User: The target is a PUA-like domain-containing protein from Bacillota: MIHELKTWSEYFHKLKTEEKTFEVRKNDRNFKVGDLLLLREYNPNTGYTNEVCWRKITYILDDPNFVKDGFVILGIKNAEVFF

The starting nanobody is: QVQLVESGGGSVQPGESLRLSCQASGRLSDFFSLAWYRQAPGKQRELVARIYNFGTKIYGDSAWGRFTISRDNTRNTVYLQMTSLNVEDTAVYYCNGVRLLTPRSLDGQFYWGRGTQVTVSS

Modelled complex:
């Protein structure tokens, strides 16, 4: 499965440099380990910038003791794409 | 310079079919993915269908098995076959292409066509 997600410019930049290796998202997409994220950069002043990247979900944290109900934390890495 | 040009839009009645075409100025093989998006009045642009250069197809919720994306590399064209159209499918349909910025990373840039109007009314 591939999920298309909006990503604020500040966080998008940190994802590109791999400083940020996780996503906090509403659990409304049936995310699974191995799924791909198509992350689209969004500037709050100008809208979508047309910059994108793909990341692969490697881990899902949804334990209600640590994650607010209705949300998940997704561990991600640079995607390796099969041809 | 990337150009994407849509065609095939028009007015149809509910239940009818329509095929949209998008022709690229370069080779289709230069795109990591090609897609159709749509934007109805007062709504945000939404994914309809995407096809990757490795053959995988992704459909948005609005397509519900009624729409099929395909490509023809010899004609340098990507298609959206739409069937069982209804009034809620009325929108401007945009061709979208993605080129990767480097061969080593999956970082890319979106390119858009000008759009083609599809109107479904009785």
């Amino acid at each position: 499965m591939i999920h298309e997600l909006k990503t604020w410019s500040e966080y998008f930049h940190k994802l590109k440099t791999e400083e940020k290796t996780f996503e906090v998202r509403k659990n409304d997409r049936n995310f699974k380990v191995g799924d791909l994220l198509l992350l689209r950069e969004y500037n709050p002043n100008t809208g979508y910038t047309n910059e994108v990247c793909w990341r692969k979900i490697t881990y899902i944290l949804d334990d209600p003791n640590f994650v607010k109900d209705g949300f998940v934390i997704l561990g991600i890495k640079n995607a390796e794409v099969f041809f | 310079q990337v150009q994407l040009v849509e065609s095939g839009g028009g007015s149809v009645q509910p239940g009818e079919s329509l095929r949209l075409s998008c022709q690229a100025s370069g080779r289709l093989s230069d795109f990591f993915s090609l897609a159709w998006y749509r934007q109805a009045p007062g709504k945000q642009r939404e994914l309809v269908a995407r096809i990757y250069n490795f053959g995988t197809k992704i459909y948005g919720d609005s397509a519900w098995g009624r729409f099929t994306i395909s490509r023809d590399n010899t004609r340098n064209t990507v298609y959206l076959q739409m069937t069982s159209l209804n009034v809620e499918d009325t929108a401007v349909y945009y061709c979208n292409g993605v080129r990767l910025l480097t061969p080593r990373s999956l970082d890319g840039q979106f390119y858009w066509g000008r759009g083609t109007q599809v109107t479904v009314s009785s």

How does it sit?

Expert: All structures and binding effects here are computed predictions, not experimental findings. Numbering runs sequentially along each chain.

The binder's CDR3 lies along a target strand, with L106, G108 and F110 making backbone hydrogen bonds to target W54, V52 and N50. Binder F32, Y52, V98 and L106 surround target W54, while binder R50 and D107 form salt bridges with target E4 and R55, respectively.

User: What do F32→Y and I58→P do to the binder?

Expert: Predicted affinity decreases, and no reliable pose emerges. F32 lay against target W54, and I58 against target I2. The added hydroxyl may fit poorly, or proline may distort CDR2.

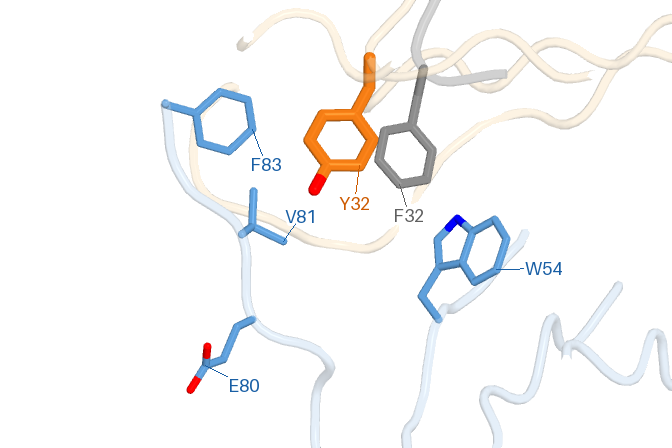
F32→Y near target W54 and F83, with the old side chain gray, the new one orange and target residues blue. Here and below, any dashes link polar atoms that lie close in one sampled model; a bond that most other predictions lack is treated as absent in the text.

User: And F54→Y, L106→N and G108→D?

Expert: This variant is expected to be a much weaker binder, with no dependable placement. F54 touched target F83, and the other two residues paired with the target strand. Polar groups may suit these largely nonpolar surroundings badly.

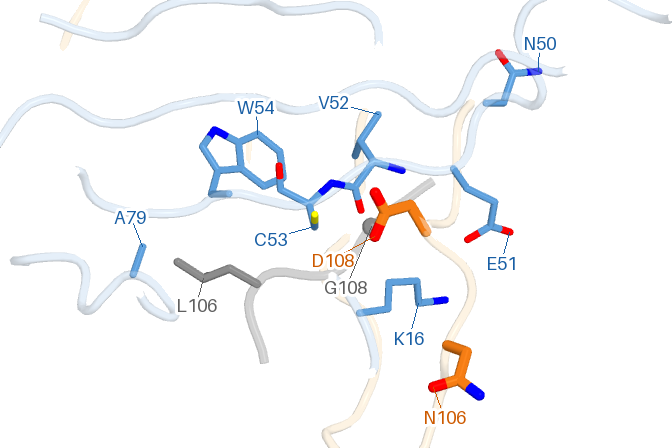
L106→N and G108→D near target V52 and W54, overlaid on the incumbent's pose.

User: How about Y52→R with L106→F?

Expert: The pair is expected to hurt badly, leaving the pose uncertain. Both original residues contacted target W54, so a charge and a bulkier ring may disrupt packing there.

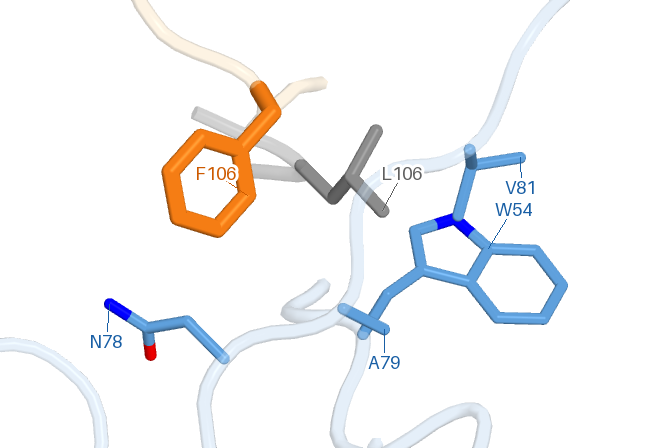
L106→F near target W54 and A79.

User: What about Y52→V, L106→W and F110→N?

Expert: Predicted affinity falls sharply, again without a trustworthy pose. Two contacts with target W54 change size, and the ring covering target R40, N50 and V52 disappears. Any of these could be responsible.

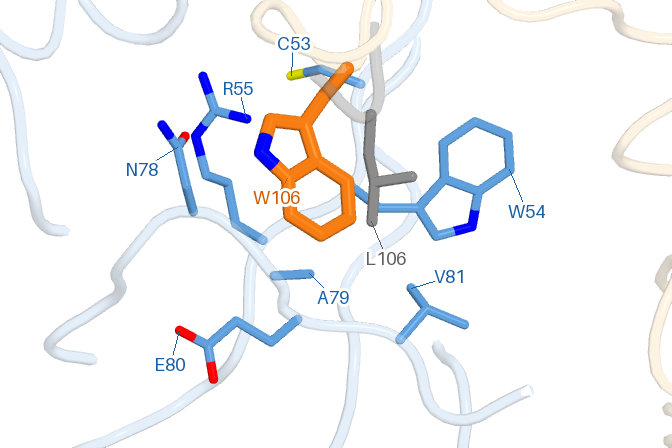
L106→W near target W54 and A79, overlaid on the incumbent's pose.

User: What does L101→Y do?

Expert: It is expected to help, and becomes the incumbent. Leucine in this CDR3 position only grazed target E51. Tyrosine rests against it and hydrogen-bonds to it, which probably explains the gain.

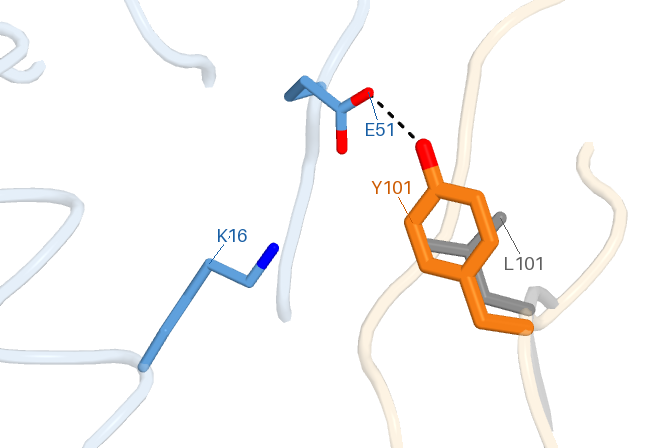
L101→Y near target E51 and K16.

User: Then Q109→R and F110→M?

Expert: Predicted affinity increases, and both carry forward. R109 keeps glutamine's contact with target N50, adding a salt bridge to target E51 and a hydrogen bond to target T49's backbone. M110 preserves phenylalanine's contacts except with target L38. The charge pairing is a plausible cause, though it is not isolated.

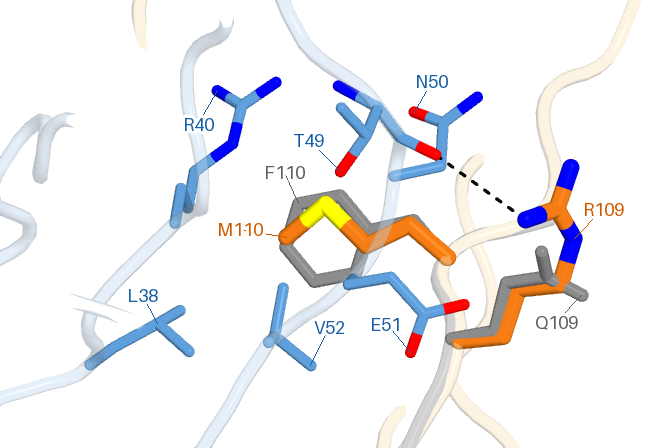
Q109→R and F110→M near target N50, E51 and V52.

User: What happens with F32→L?

Expert: It is inferior to the incumbent by the score. In CDR1, leucine still meets target W54 but loses target F83. CDR2 contacts rearrange, and binder Y52 loses its hydrogen bond to target W54. Phenylalanine seems to fill this aromatic corner better.

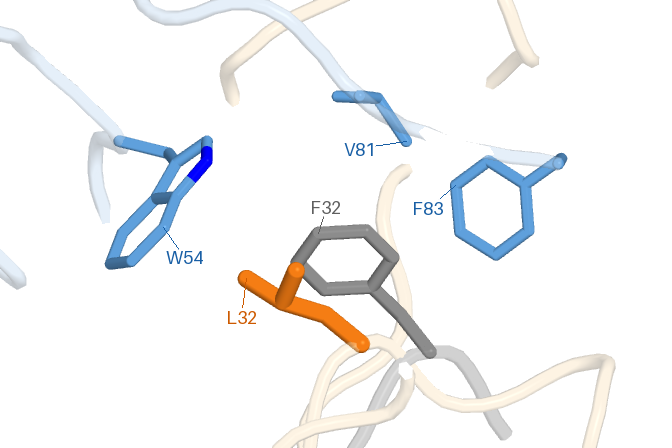
F32→L near target W54 and F83.

User: And Y52→L, F54→M and D107→N?

Expert: This is expected to be a stronger binder, and becomes the incumbent. L52 still contacts target I2 and W54 without tyrosine's hydrogen bond, and M54 retains contact with target F82. N107 trades the salt bridge for hydrogen bonds to target R55 and the backbone of target K16. Binder S33 and S105 gain contacts while F32 and V98 lose some, so no one substitution can take the credit.

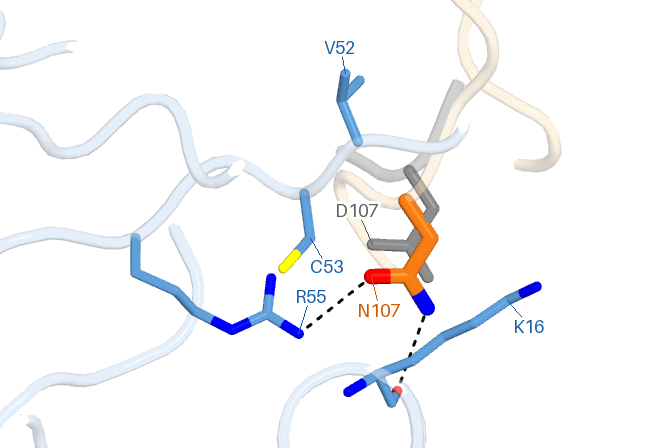
D107→N near target K16 and R55.

User: How do L100→Q, Y101→R and L106→I fare?

Expert: Predicted affinity drops. Q100 gains a hydrogen bond to target W54, and R101 replaces tyrosine's contacts with a salt bridge to target E51. However, I106 shifts from target A79 and F82 toward R55 and N78, and binder S105 and N107 lose hydrogen bonds. Isoleucine's branching may unsettle the loop.

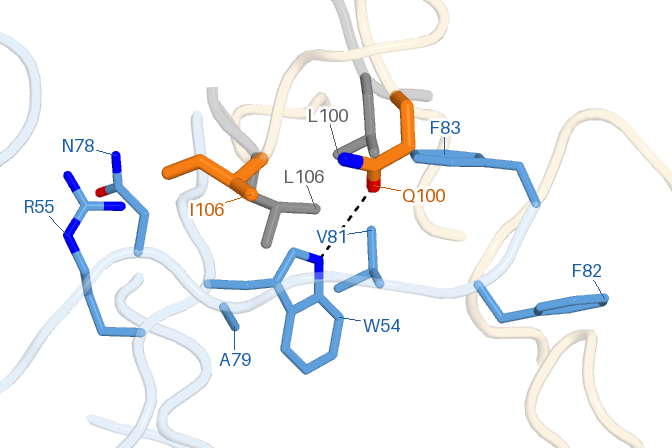
L106→I and L100→Q near target W54, R55 and F83.

User: What of R50→M, L106→F and N107→E?

Expert: Together they are expected to hurt. M50 touches target I2 but gives up the salt bridge to target E4, and E107 loses asparagine's hydrogen bonds. F106 reaches target E80 and F83, yet binder F32 and M54 lose target F82. The new packing apparently fails to compensate.

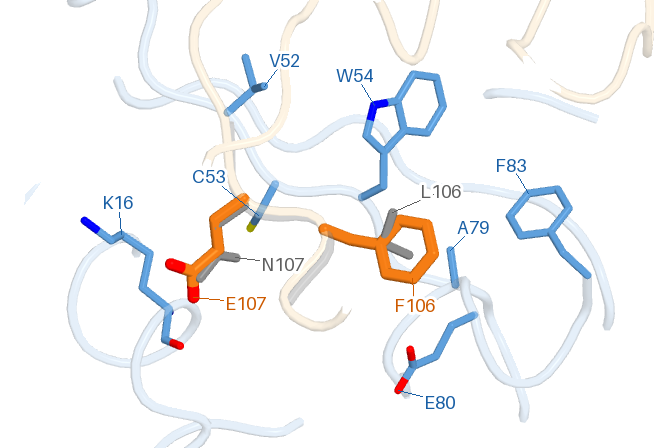
L106→F and N107→E near target K16, W54 and F83.

User: And Y101→N, G108→Y and M110→Y?

Expert: The variant is far inferior by the score, and its placement is unresolved. It removes the ring against target E51 and puts large rings at two strand-pairing positions, where they may crowd the target.

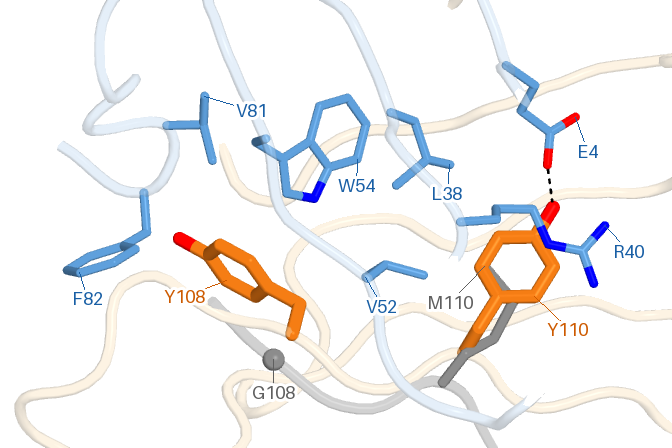
G108→Y and M110→Y near target R40, V52 and W54.

User: What about P103→S with N107→S?

Expert: Predicted affinity is essentially unchanged, so the incumbent stays. S103 only brushes target F83, which proline lay against. S107 still touches target K16 but lacks asparagine's hydrogen bonds, suggesting those are dispensable.

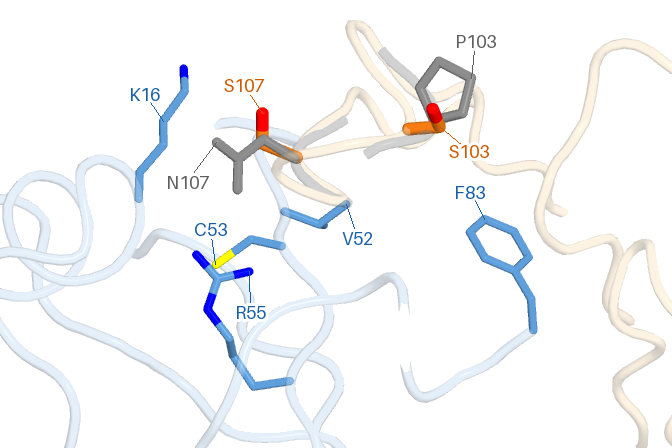
P103→S and N107→S near target K16, R55 and F83.

User: Then F32→T, R50→S and G108→R?

Expert: A much weaker binder is expected, with no credible pose. The substitutions remove the ring beside target W54 and the charge partner of target E4, and add bulk opposite target V52. Each could contribute.

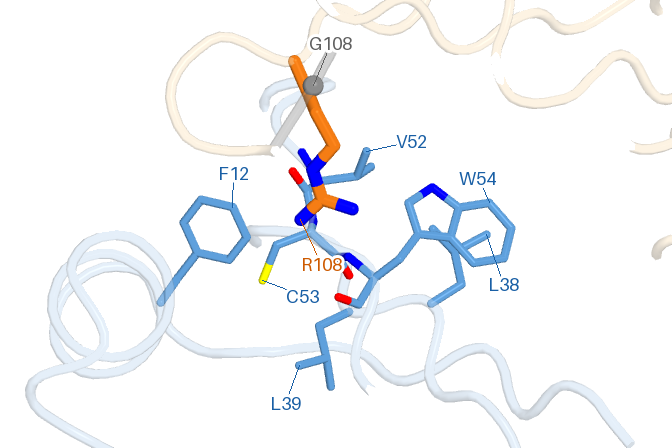
G108→R near target V52 and W54, overlaid on the incumbent's pose.

User: How do I58→T and P103→R do?

Expert: This variant is superior by the score and becomes the incumbent. T58 contacts target I2 and R103 contacts target F83, just as their predecessors did, so the contacts leave the gain unexplained.

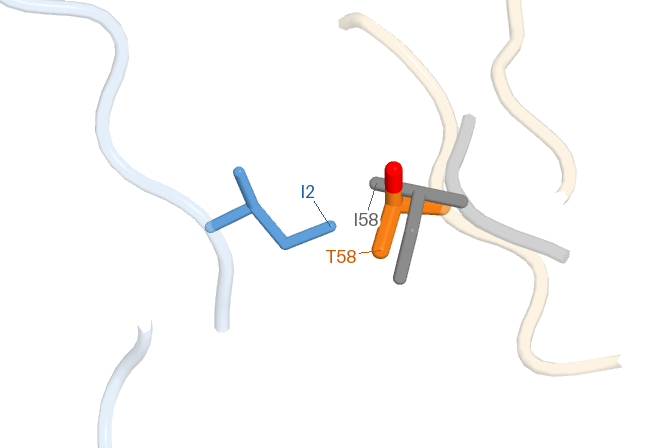
I58→T beside target I2.

User: And L100→F with N107→K?

Expert: Predicted affinity decreases steeply. Position 100 moves from target F83 to W54, which binder S33 no longer touches. K107 loses asparagine's hydrogen bonds, but serine did too without evident cost. Repulsion from target K16 and R55, or crowding by F100, seems likelier.

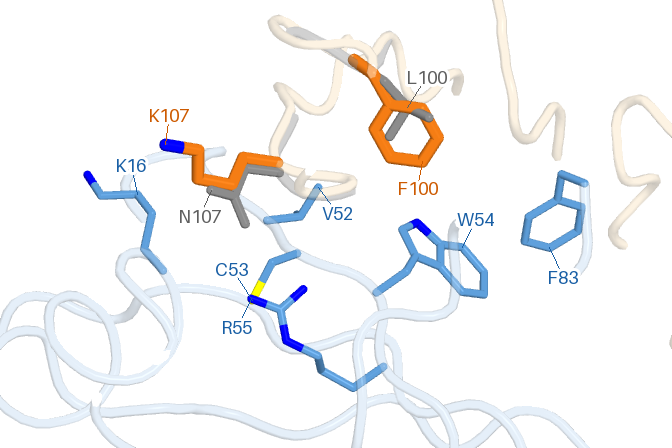
N107→K and L100→F near target K16, R55 and W54.

User: What about G108→I and M110→I?

Expert: They are expected to hurt greatly, and no pose is convincing. The original residues hydrogen-bonded to the backbone of target V52 and N50, and branched side chains may obstruct that close approach.

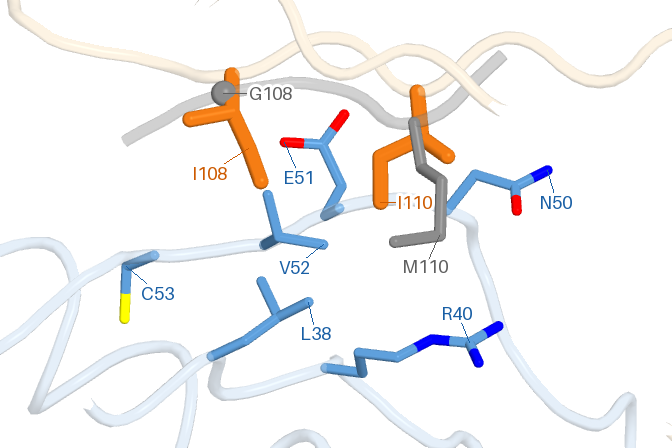
G108→I and M110→I near target N50 and V52, overlaid on the incumbent's pose.

User: Which design is best overall?

Expert: The one carrying Y52→L, F54→M, I58→T, L101→Y, P103→R, D107→N, Q109→R and F110→M. It is expected to be a far stronger binder than the start, with a confidently modelled interface.

Its sequence is: QVQLVESGGGSVQPGESLRLSCQASGRLSDFFSLAWYRQAPGKQRELVARILNMGTKTYGDSAWGRFTISRDNTRNTVYLQMTSLNVEDTAVYYCNGVRLYTRRSLNGRMYWGRGTQVTVSS

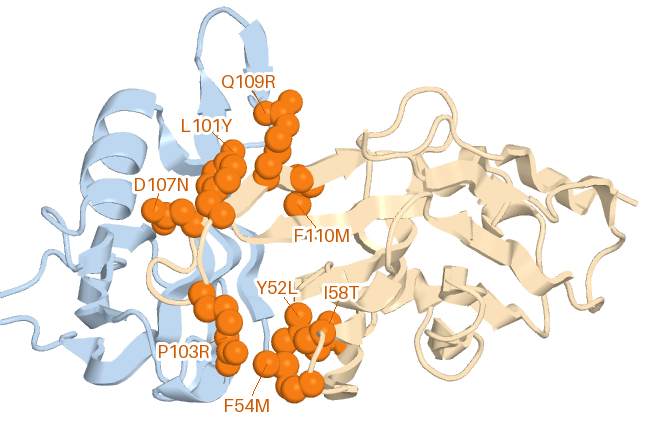
The whole final complex, with the target pale blue, the binder pale orange and side chains that differ from the start as orange spheres.

User: What does this target want from a binder?

Expert: The predictions favor a CDR3 that pairs with the backbone of target N50, V52 and W54, using leucine at binder 106, glycine at 108 and methionine or phenylalanine at 110. Every variant replacing L106 or G108 fares worse, though each also carries other substitutions.

They favor nonpolar packing around target I2, W54, F82 and F83 from binder F32, L52 and M54. Among polar partners, target E51 suits binder Y101 and R109, and target E4 suits binder Y37 and R50. Beside target K16 and R55, a small neutral polar residue works at binder 107.

The predictions argue against shrinking binder F32 and, less directly, against bulk at 108, positive charge at 107 and losing the salt bridge to target E4.